User: How does an antibody grip a surface where greasy side chains sit among polar and charged ones, spread over helix, strands and loops? The target is a Levilactobacillus protein of the polyketide cyclase/dehydrase and lipid transport family, possibly just one domain of it.

Target sequence: MHQLLLTPERLSQWNPGIGTLTVRPNGWVITRSAPALNRYEILTVTATTRQVVYHSTEGRLTYLLRFDLTPQGGQTRVTEDLMLTRPVGRTLPLTLLAVNAKPAFQANLQRLAALLTKTVQ

Starting antibody Fv: VH: DVQLQESGPSLVKPSQTLSLTCSVTGDSLIPVIWSWIRKFPGNRLEYMGFVRLYGGAYYNPSLKSRISITRDTSKNQYYLDLNSVTTEDTATYYCANLASGYWGQGTLVTVSA VL: DIVLTQSPATLSVTPGNSVSLSCRASQSVDRMLHWYQQKSHESPRLLIKYASTLVSGIPSRFSGSGSGTDFTLSINSVETEDFGMYFCQQGESLPATFGGGTKLEIK

Structure prediction before any mutation:
């Protein structure tokens, strides 16, 4: 089950660099130590039984991060799709942000996959 | 695309428990934090608390000993129970997701003998 | 709890004119301040989130500004459908709190 992804308080287990993560009435507030693309962001979460979508706003990089969860035998296949939605204010062009963002998200996906494989087993 | 409807009794006697249901329908992607907010006569709004799909609930300390917010994920329903009500609990009750700005239409609950 | 004080309590305006509504917080809410409109017999409608971000589908005549403790909702060239109640809401701390509202009415 996708319970880990539905519990943003556990993001630090697979996202290094998180300084604080706090639930608020309107979503989760995340801070990070420099250097980071988003030192501050608001995370909101929507879900189905097989999808979890993170929507990040109010940071330098705004994005949607979609996780698709497909059962495969006794394991779960996780597919991650990152969509950069808009650069905000004085941020770098979207193409430059994507070049810096994609490797970080892929590394985090590998850490997430290790957690989900261990959790499913 | 997401629709919210509050339901429950419109009249509750003092000392009883006020119980309301929020039904969430529409698109398959559902927000994971659901709040209850009430509006008193005179237009004062009070945040009552929220429940998460996973990770439990938060309750306003002003209501902590009287309030319970729960959910049934298989039905996409969210529940408010407010114990030991008095006439001061007369209000319009809303369920909402504050991040998206989705609010139900509200249900007026009157507490009287 | 963080107290939000809205002023004025009632604001009378002729359609076509512009107005500004004030919300003051008892302590800093950073930019975690949101604005709602509520017309009679309707649910609150989110207009502005995080002090200044216009919600998708809200007319551009609405704008928000401020940070910390002092916040303003502005409506350029008020239209007849804009009359009703306006509330601010802070999301910096739990519990969320709401202002007492400003009634915008026709002059």
């Amino acid at each position: 089950m996708h319970q880990l992804l539905l519990t943003p308080e556990r993001l630090s287990q697979w996202n290094p660099g998180i300084g604080t993560l706090t639930v608020r009435p309107n979503g989760w507030v995340i801070t990070r130590s420099a250097p980071a693309l988003n030192r501050y962001e608001i995370l909101t979460v929507t879900a189905t039984t097989r999808q979890v979508v993170y929507h990040s706003t109010e940071g330098r990089l705004t994005y949607l991060l979609r996780f698709d969860l497909t059962p495969q035998g006794g394991q779960t296949r996780v597919t991650e799709d990152l969509m950069l939605t808009r650069p905000v204010g004085r941020t770098l062009p979207l193409t430059l942000l994507a070049v810096n963002a994609k490797p970080a998200f892929q590394a985090n996906l590998q850490r997430l996959a290790a957690l989900l494989t261990k959790t499913v087993q | 695309d997401v629709q919210l409807q509050e339901s429950g009794p419109s009249l509750v006697k003092p000392s009883q428990t006020l119980s309301l249901t929020c039904s969430v329908t529409g698109d398959s992607l559902i927000p994971v934090i659901w709040s209850w907010i009430r509006k008193f006569p005179g237009n004062r709004l009070e945040y009552m608390g929220f429940v998460r799909l996973y990770g439990g609930a938060y309750y306003n300390p002003s209501l902590k000993s009287r309030i319970s917010i729960t959910r049934d994920t298989s039905k996409n329903q969210y529940y408010l129970d407010l114990n030991s009500v008095t006439t001061e609990d007369t209000a319009t009750y809303y369920c909402a997701n504050l991040a998206s700005g989705y609010w139900g239409q509200g249900t007026l609950v009157t507490v009287s003998a | 709890d963080i107290v939000l004080t809205q002023s004025p309590a009632t604001l009378s305006v002729t359609p076509g004119n512009s107005v500004s509504l004030s919300c003051r917080a008892s302590q800093s809410v950073d930019r975690m301040l949101h604005w709602y409109q509520q017309k009679s017999h309707e649910s609150p409608r989110l207009l502005i989130k995080y002090a200044s971000t216009l919600v998708s589908g809200i007319p551009s005549r609405f704008s928000g500004s401020g940070s910390g403790t002092d916040f303003t909702l502005s409506i350029n060239s008020v239209e007849t459908e804009d009359f009703g109640m306006y509330f601010c809401q802070q999301g910096e701390s739990l519990p969320a709190t709401f202002g007492g509202g400003t009634k915008l009415e026709i002059k």

Model: It has to cover the nonpolar patches while leaving buried polar groups with partners. Every structure and outcome here comes from computation, with no affinity measured. H: and L: mark the antibody's heavy and light chains, target residues have no prefix, and numbering is sequential along each chain.

User: The starting Fv is the current lead. H:L29 rests against T46, A47, T48 and V53, and H:A99 against T44. Following H:L29→A and H:A99→P, how does binding compare?

Model: It is predicted to be comparable, so the lead stays. Alanine keeps T46 and A47 but loses T48 and V53, while proline touches N26 as well as T44. Either both changes are mild or they offset each other.

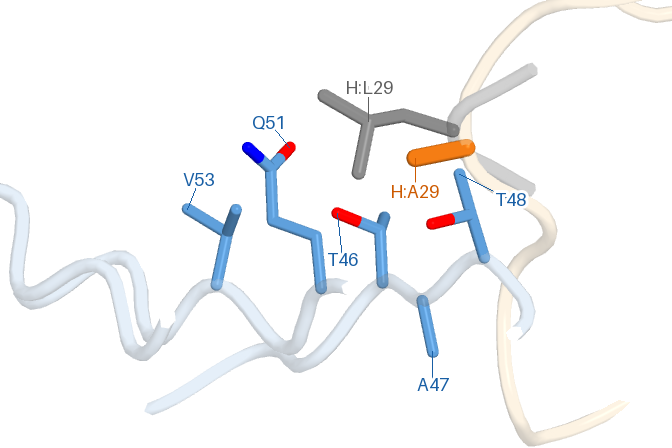
H:L29→A near T46, A47, T48 and V53, with the old side chain gray, the new one orange and target residues blue. Throughout, dashed lines are the polar contacts of just the one model drawn; the description keeps to bonds found in a majority of the models.

User: H:I33 lies against W28, and L:T53 grazes E58. Would I regret ordering H:I33→V with L:T53→F?

Model: Not really; predicted binding is unchanged, and neither is kept. Valine still reaches W28, so the shorter branched side chain seems sufficient. The phenylalanine finds no stable partner.

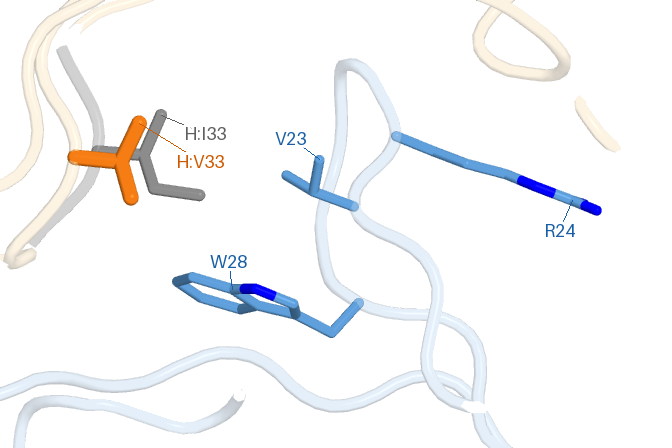
H:I33→V beside V23, R24 and W28.

User: H:R52 forms a salt bridge with E9. Does H:R52→N enhance binding?

Model: No, it is essentially unaltered in the model. Asparagine makes no lasting target contact, and a salt bridge appears elsewhere, between L:R31 and E58. The E9 pairing may be worth little, or the new one may compensate.

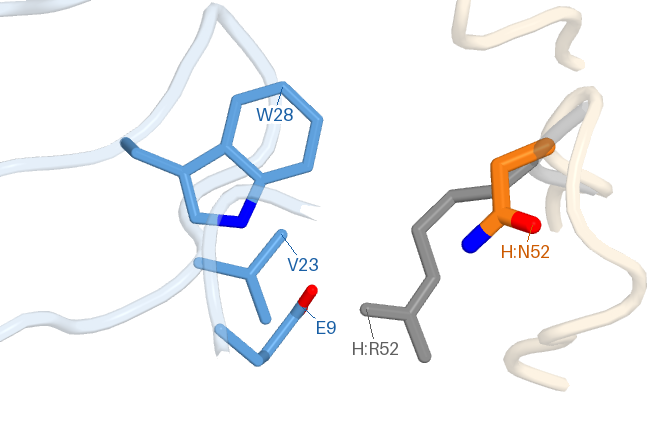
H:R52→N with E9, V23 and W28.

User: In the current lead, L:R31 skims Y40 and E58, and L:E92 has a backbone hydrogen bond to R24. Does L:R31→I with L:E92→D improve binding?

Model: No, the prediction is on a par. Isoleucine stays just as peripheral, and aspartate preserves the bond to R24, as one might expect of a backbone interaction.

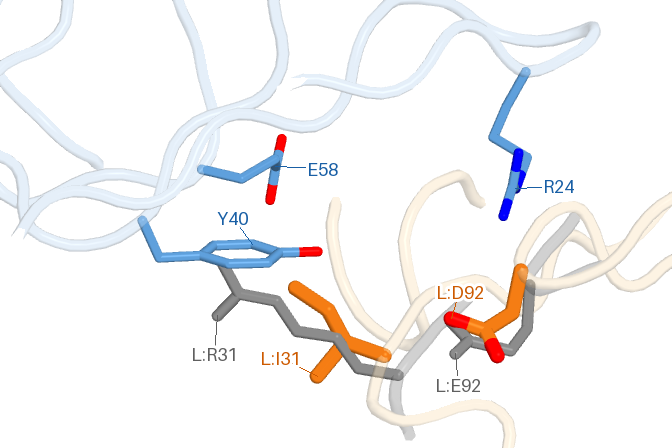
L:R31→I and L:E92→D with R24, Y40 and E58.

User: H:I33 contacts W28, while H:G56 has no consistent target contact. How does a design with H:I33→G and H:G56→P compare?

Model: Its computed binding is similar. Neither new residue holds on to the target, and neighboring H:V32 trades W28 for L6 and A47. Packing against W28 from H:33 therefore looks dispensable.

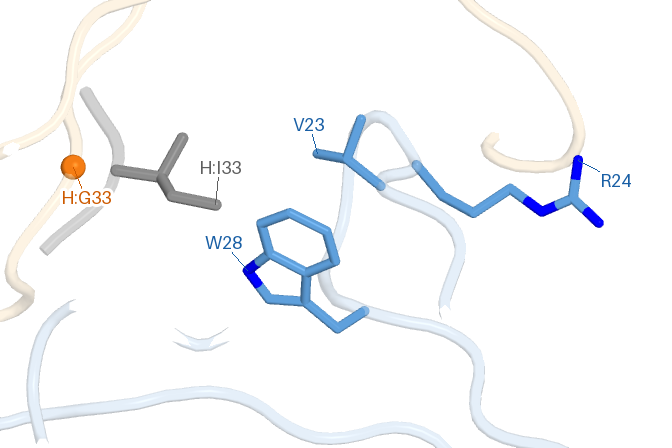
H:I33→G near V23, R24 and W28.

User: L:R31 brushes Y40 and E58, and L:T53 brushes E58. Are L:R31→Y and L:T53→Y an order I'd regret?

Model: Not especially; modelled binding holds level. L:Y31 has no steady partner, and L:Y53 only grazes R86. Aromatic bulk at this rim apparently finds little to cover.

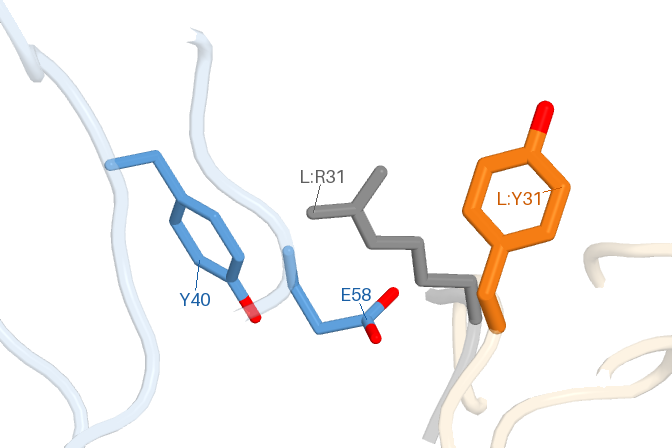
L:R31→Y with Y40 and E58.

User: H:S28 sits just within reach of A47 and T48. Is binding enhanced by H:S28→A?

Model: No, it is predicted to stay much the same. Alanine makes the same glancing contacts, suggesting that the hydroxyl contributes little. The starting Fv remains the current lead.

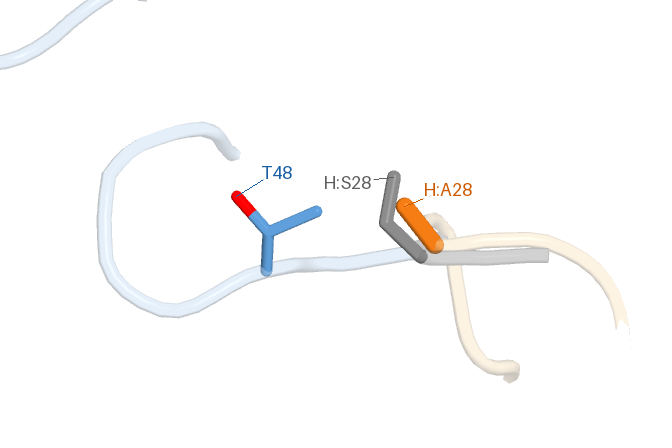
H:S28→A next to T48.

User: H:P31 presses on T46, and H:R52 pairs with E9. Against the current lead, has binding improved with H:P31→A and H:R52→Y?

Model: No, predicted binding declines, and both are dropped. Alanine leaves T46 and only skims V45, while tyrosine lies against E9 and W28 without a salt bridge. H:L29 also loses V53, and H:V32 loses T46. Since asparagine is tolerated at H:52, the lost charge alone is an unlikely cause. Proline may brace the first heavy-chain loop, or tyrosine may fit poorly; this design cannot separate the two.

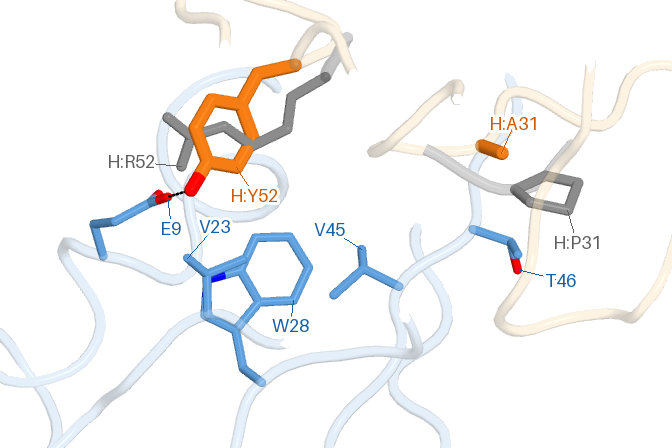
H:R52→Y and H:P31→A with E9, V23, W28, V45 and T46.

User: H:Y54 covers Q3 and L6. H:L98 contacts P25 and N26, with a backbone hydrogen bond to N26. Following H:Y54→S and H:L98→W, how does the binder compare?

Model: It is predicted to bind worse, so the lead stands. Serine only brushes Q3, L6 and T7. Tryptophan keeps P25 but loses N26, which also parts from L:H34 and its hydrogen-bond partner L:Q89. The large ring plausibly disrupts the pocket around N26, though its effect is not isolated from the serine's.

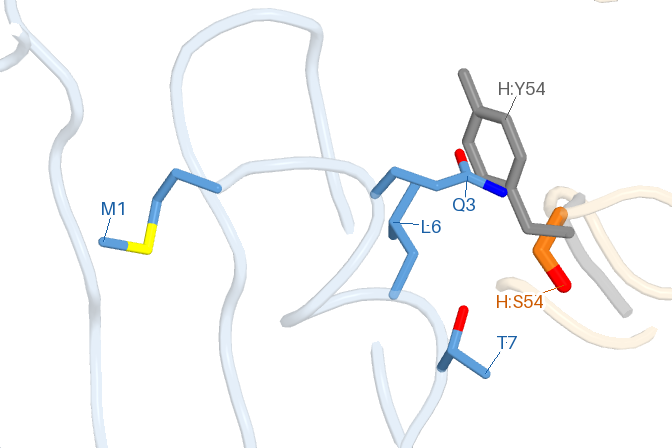
H:Y54→S with M1, Q3, L6 and T7.

User: H:I30 and A47 share a backbone-to-backbone hydrogen bond. Would I regret H:I30→H?

Model: Not really; expected binding is unchanged, and isoleucine stays. The bond survives, which fits a position that works through its main chain. Elsewhere, H:Y47 and H:F50 meet P25, and L:Y50 bonds to the N26 backbone.

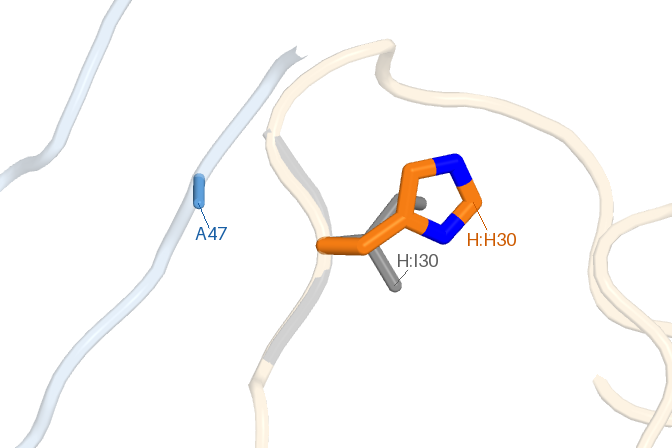
H:I30→H beside A47.

User: L:P95, in the third light-chain loop, has no stable contact with the target. Does L:P95→H enhance binding?

Model: Yes, the prediction is enhanced, and this becomes the current lead. Histidine makes no stable contact either. H:Y47 and H:F50 gain P25 and L:Y50 bonds to the N26 backbone, but those shifts also accompany H:I30→H without benefit, so the contacts don't explain the gain. Removing proline's constraint may let the loop settle differently.

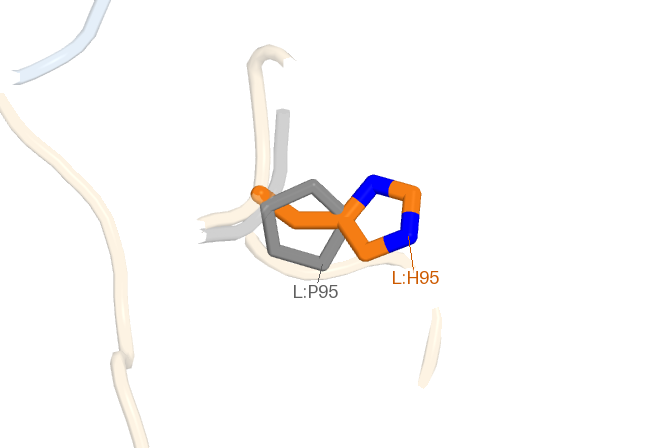
L:P95→H, with no target residue close enough to be drawn.

User: H:I30 bonds to the A47 backbone, and L:G91 lightly touches R24, P25 and N26. Does adding H:I30→L and L:G91→L to the current lead improve binding?

Model: Yes, computed binding improves, and both are carried forward. H:L30 keeps the same backbone bond, while L:L91 packs against P25 and N26. H:A99 gains N26 and L:M32 gains R24, although H:L98 lets go of P25. Leucine filling space left by glycine is the likelier explanation, but neither substitution is tested alone.

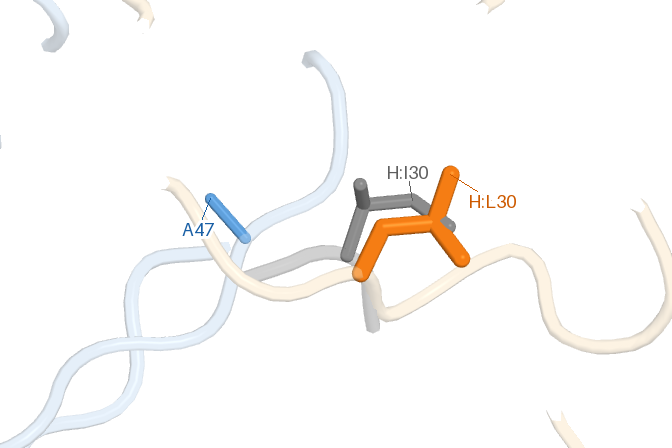
H:I30→L beside A47.

User: H:Y54 lies on Q3 and L6, and L:S93 grazes P25. How does H:Y54→T with L:S93→A compare with the current lead?

Model: It is predicted to bind better and takes over as the lead. Threonine keeps L6 but gives up Q3, and alanine still only grazes P25. The helix evidently needs no aromatic ring here. With no added contact to explain it, the gain cannot be assigned to either substitution.

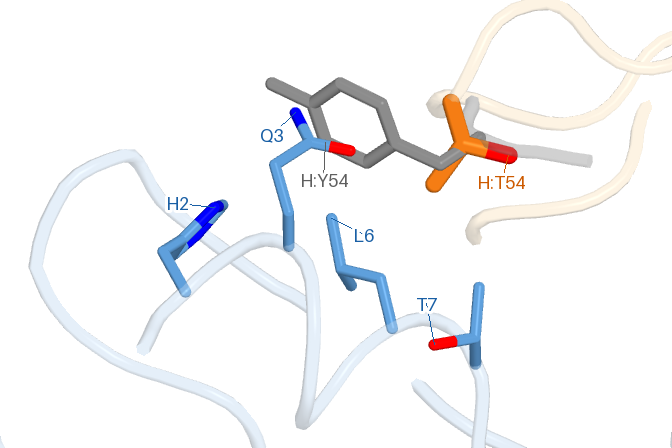
H:Y54→T with target residues H2, Q3, L6 and T7.

User: H:T54 now rests on L6. Is H:T54→S something I'd regret ordering?

Model: Not really; predicted binding is about the same, so threonine stays. Serine exchanges the L6 packing for a backbone hydrogen bond to Q3, apparently an even trade. That tolerance points toward H:L98→W as the trouble in the earlier serine design, though the background differs.

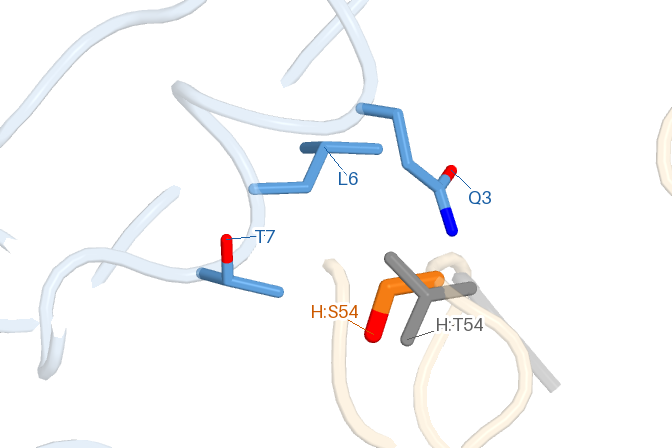
H:T54→S with Q3, L6 and T7.

User: Which design is best overall?

Model: The one carrying H:I30→L, H:Y54→T, L:G91→L, L:S93→A and L:P95→H. It is predicted to bind far better than the start, with a confidently modelled interface.

Final sequence: VH: DVQLQESGPSLVKPSQTLSLTCSVTGDSLLPVIWSWIRKFPGNRLEYMGFVRLTGGAYYNPSLKSRISITRDTSKNQYYLDLNSVTTEDTATYYCANLASGYWGQGTLVTVSA VL: DIVLTQSPATLSVTPGNSVSLSCRASQSVDRMLHWYQQKSHESPRLLIKYASTLVSGIPSRFSGSGSGTDFTLSINSVETEDFGMYFCQQLEALHATFGGGTKLEIK

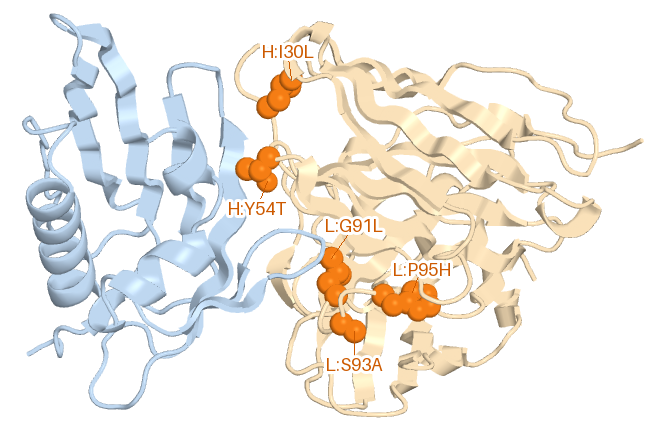
The whole final complex, with the target pale blue, the binder pale orange and side chains that differ from the start as orange spheres.

User: So what does this target want from a binder?

Model: The predictions favor close packing around the R24–N26 loop by aliphatic side chains: leucine at L:91 and H:98, and alanine at L:96 and H:99. H:F50 adds a ring against P25, L:Y50 hydrogen bonds to N26, and L:E92 pairs with R24. Nearby, L:M32 covers V29 and I42. Histidine is favored over proline at L:95, seemingly for an indirect reason.

Along V45–A47, the predictions favor keeping the backbone hydrogen bonds from H:30 and H:V32, with H:P31 against T46. The side chain at H:30 can vary. At the helix, H:L53 covers L6, and a small hydroxyl-bearing residue suffices at H:54.

Aromatics at L:31 and L:53 bring no predicted gain, and the salt bridge to E9 looks optional. The combinations to avoid are H:P31→A with H:R52→Y, and H:L98→W with H:Y54→S, where crowding around N26 is the likelier problem.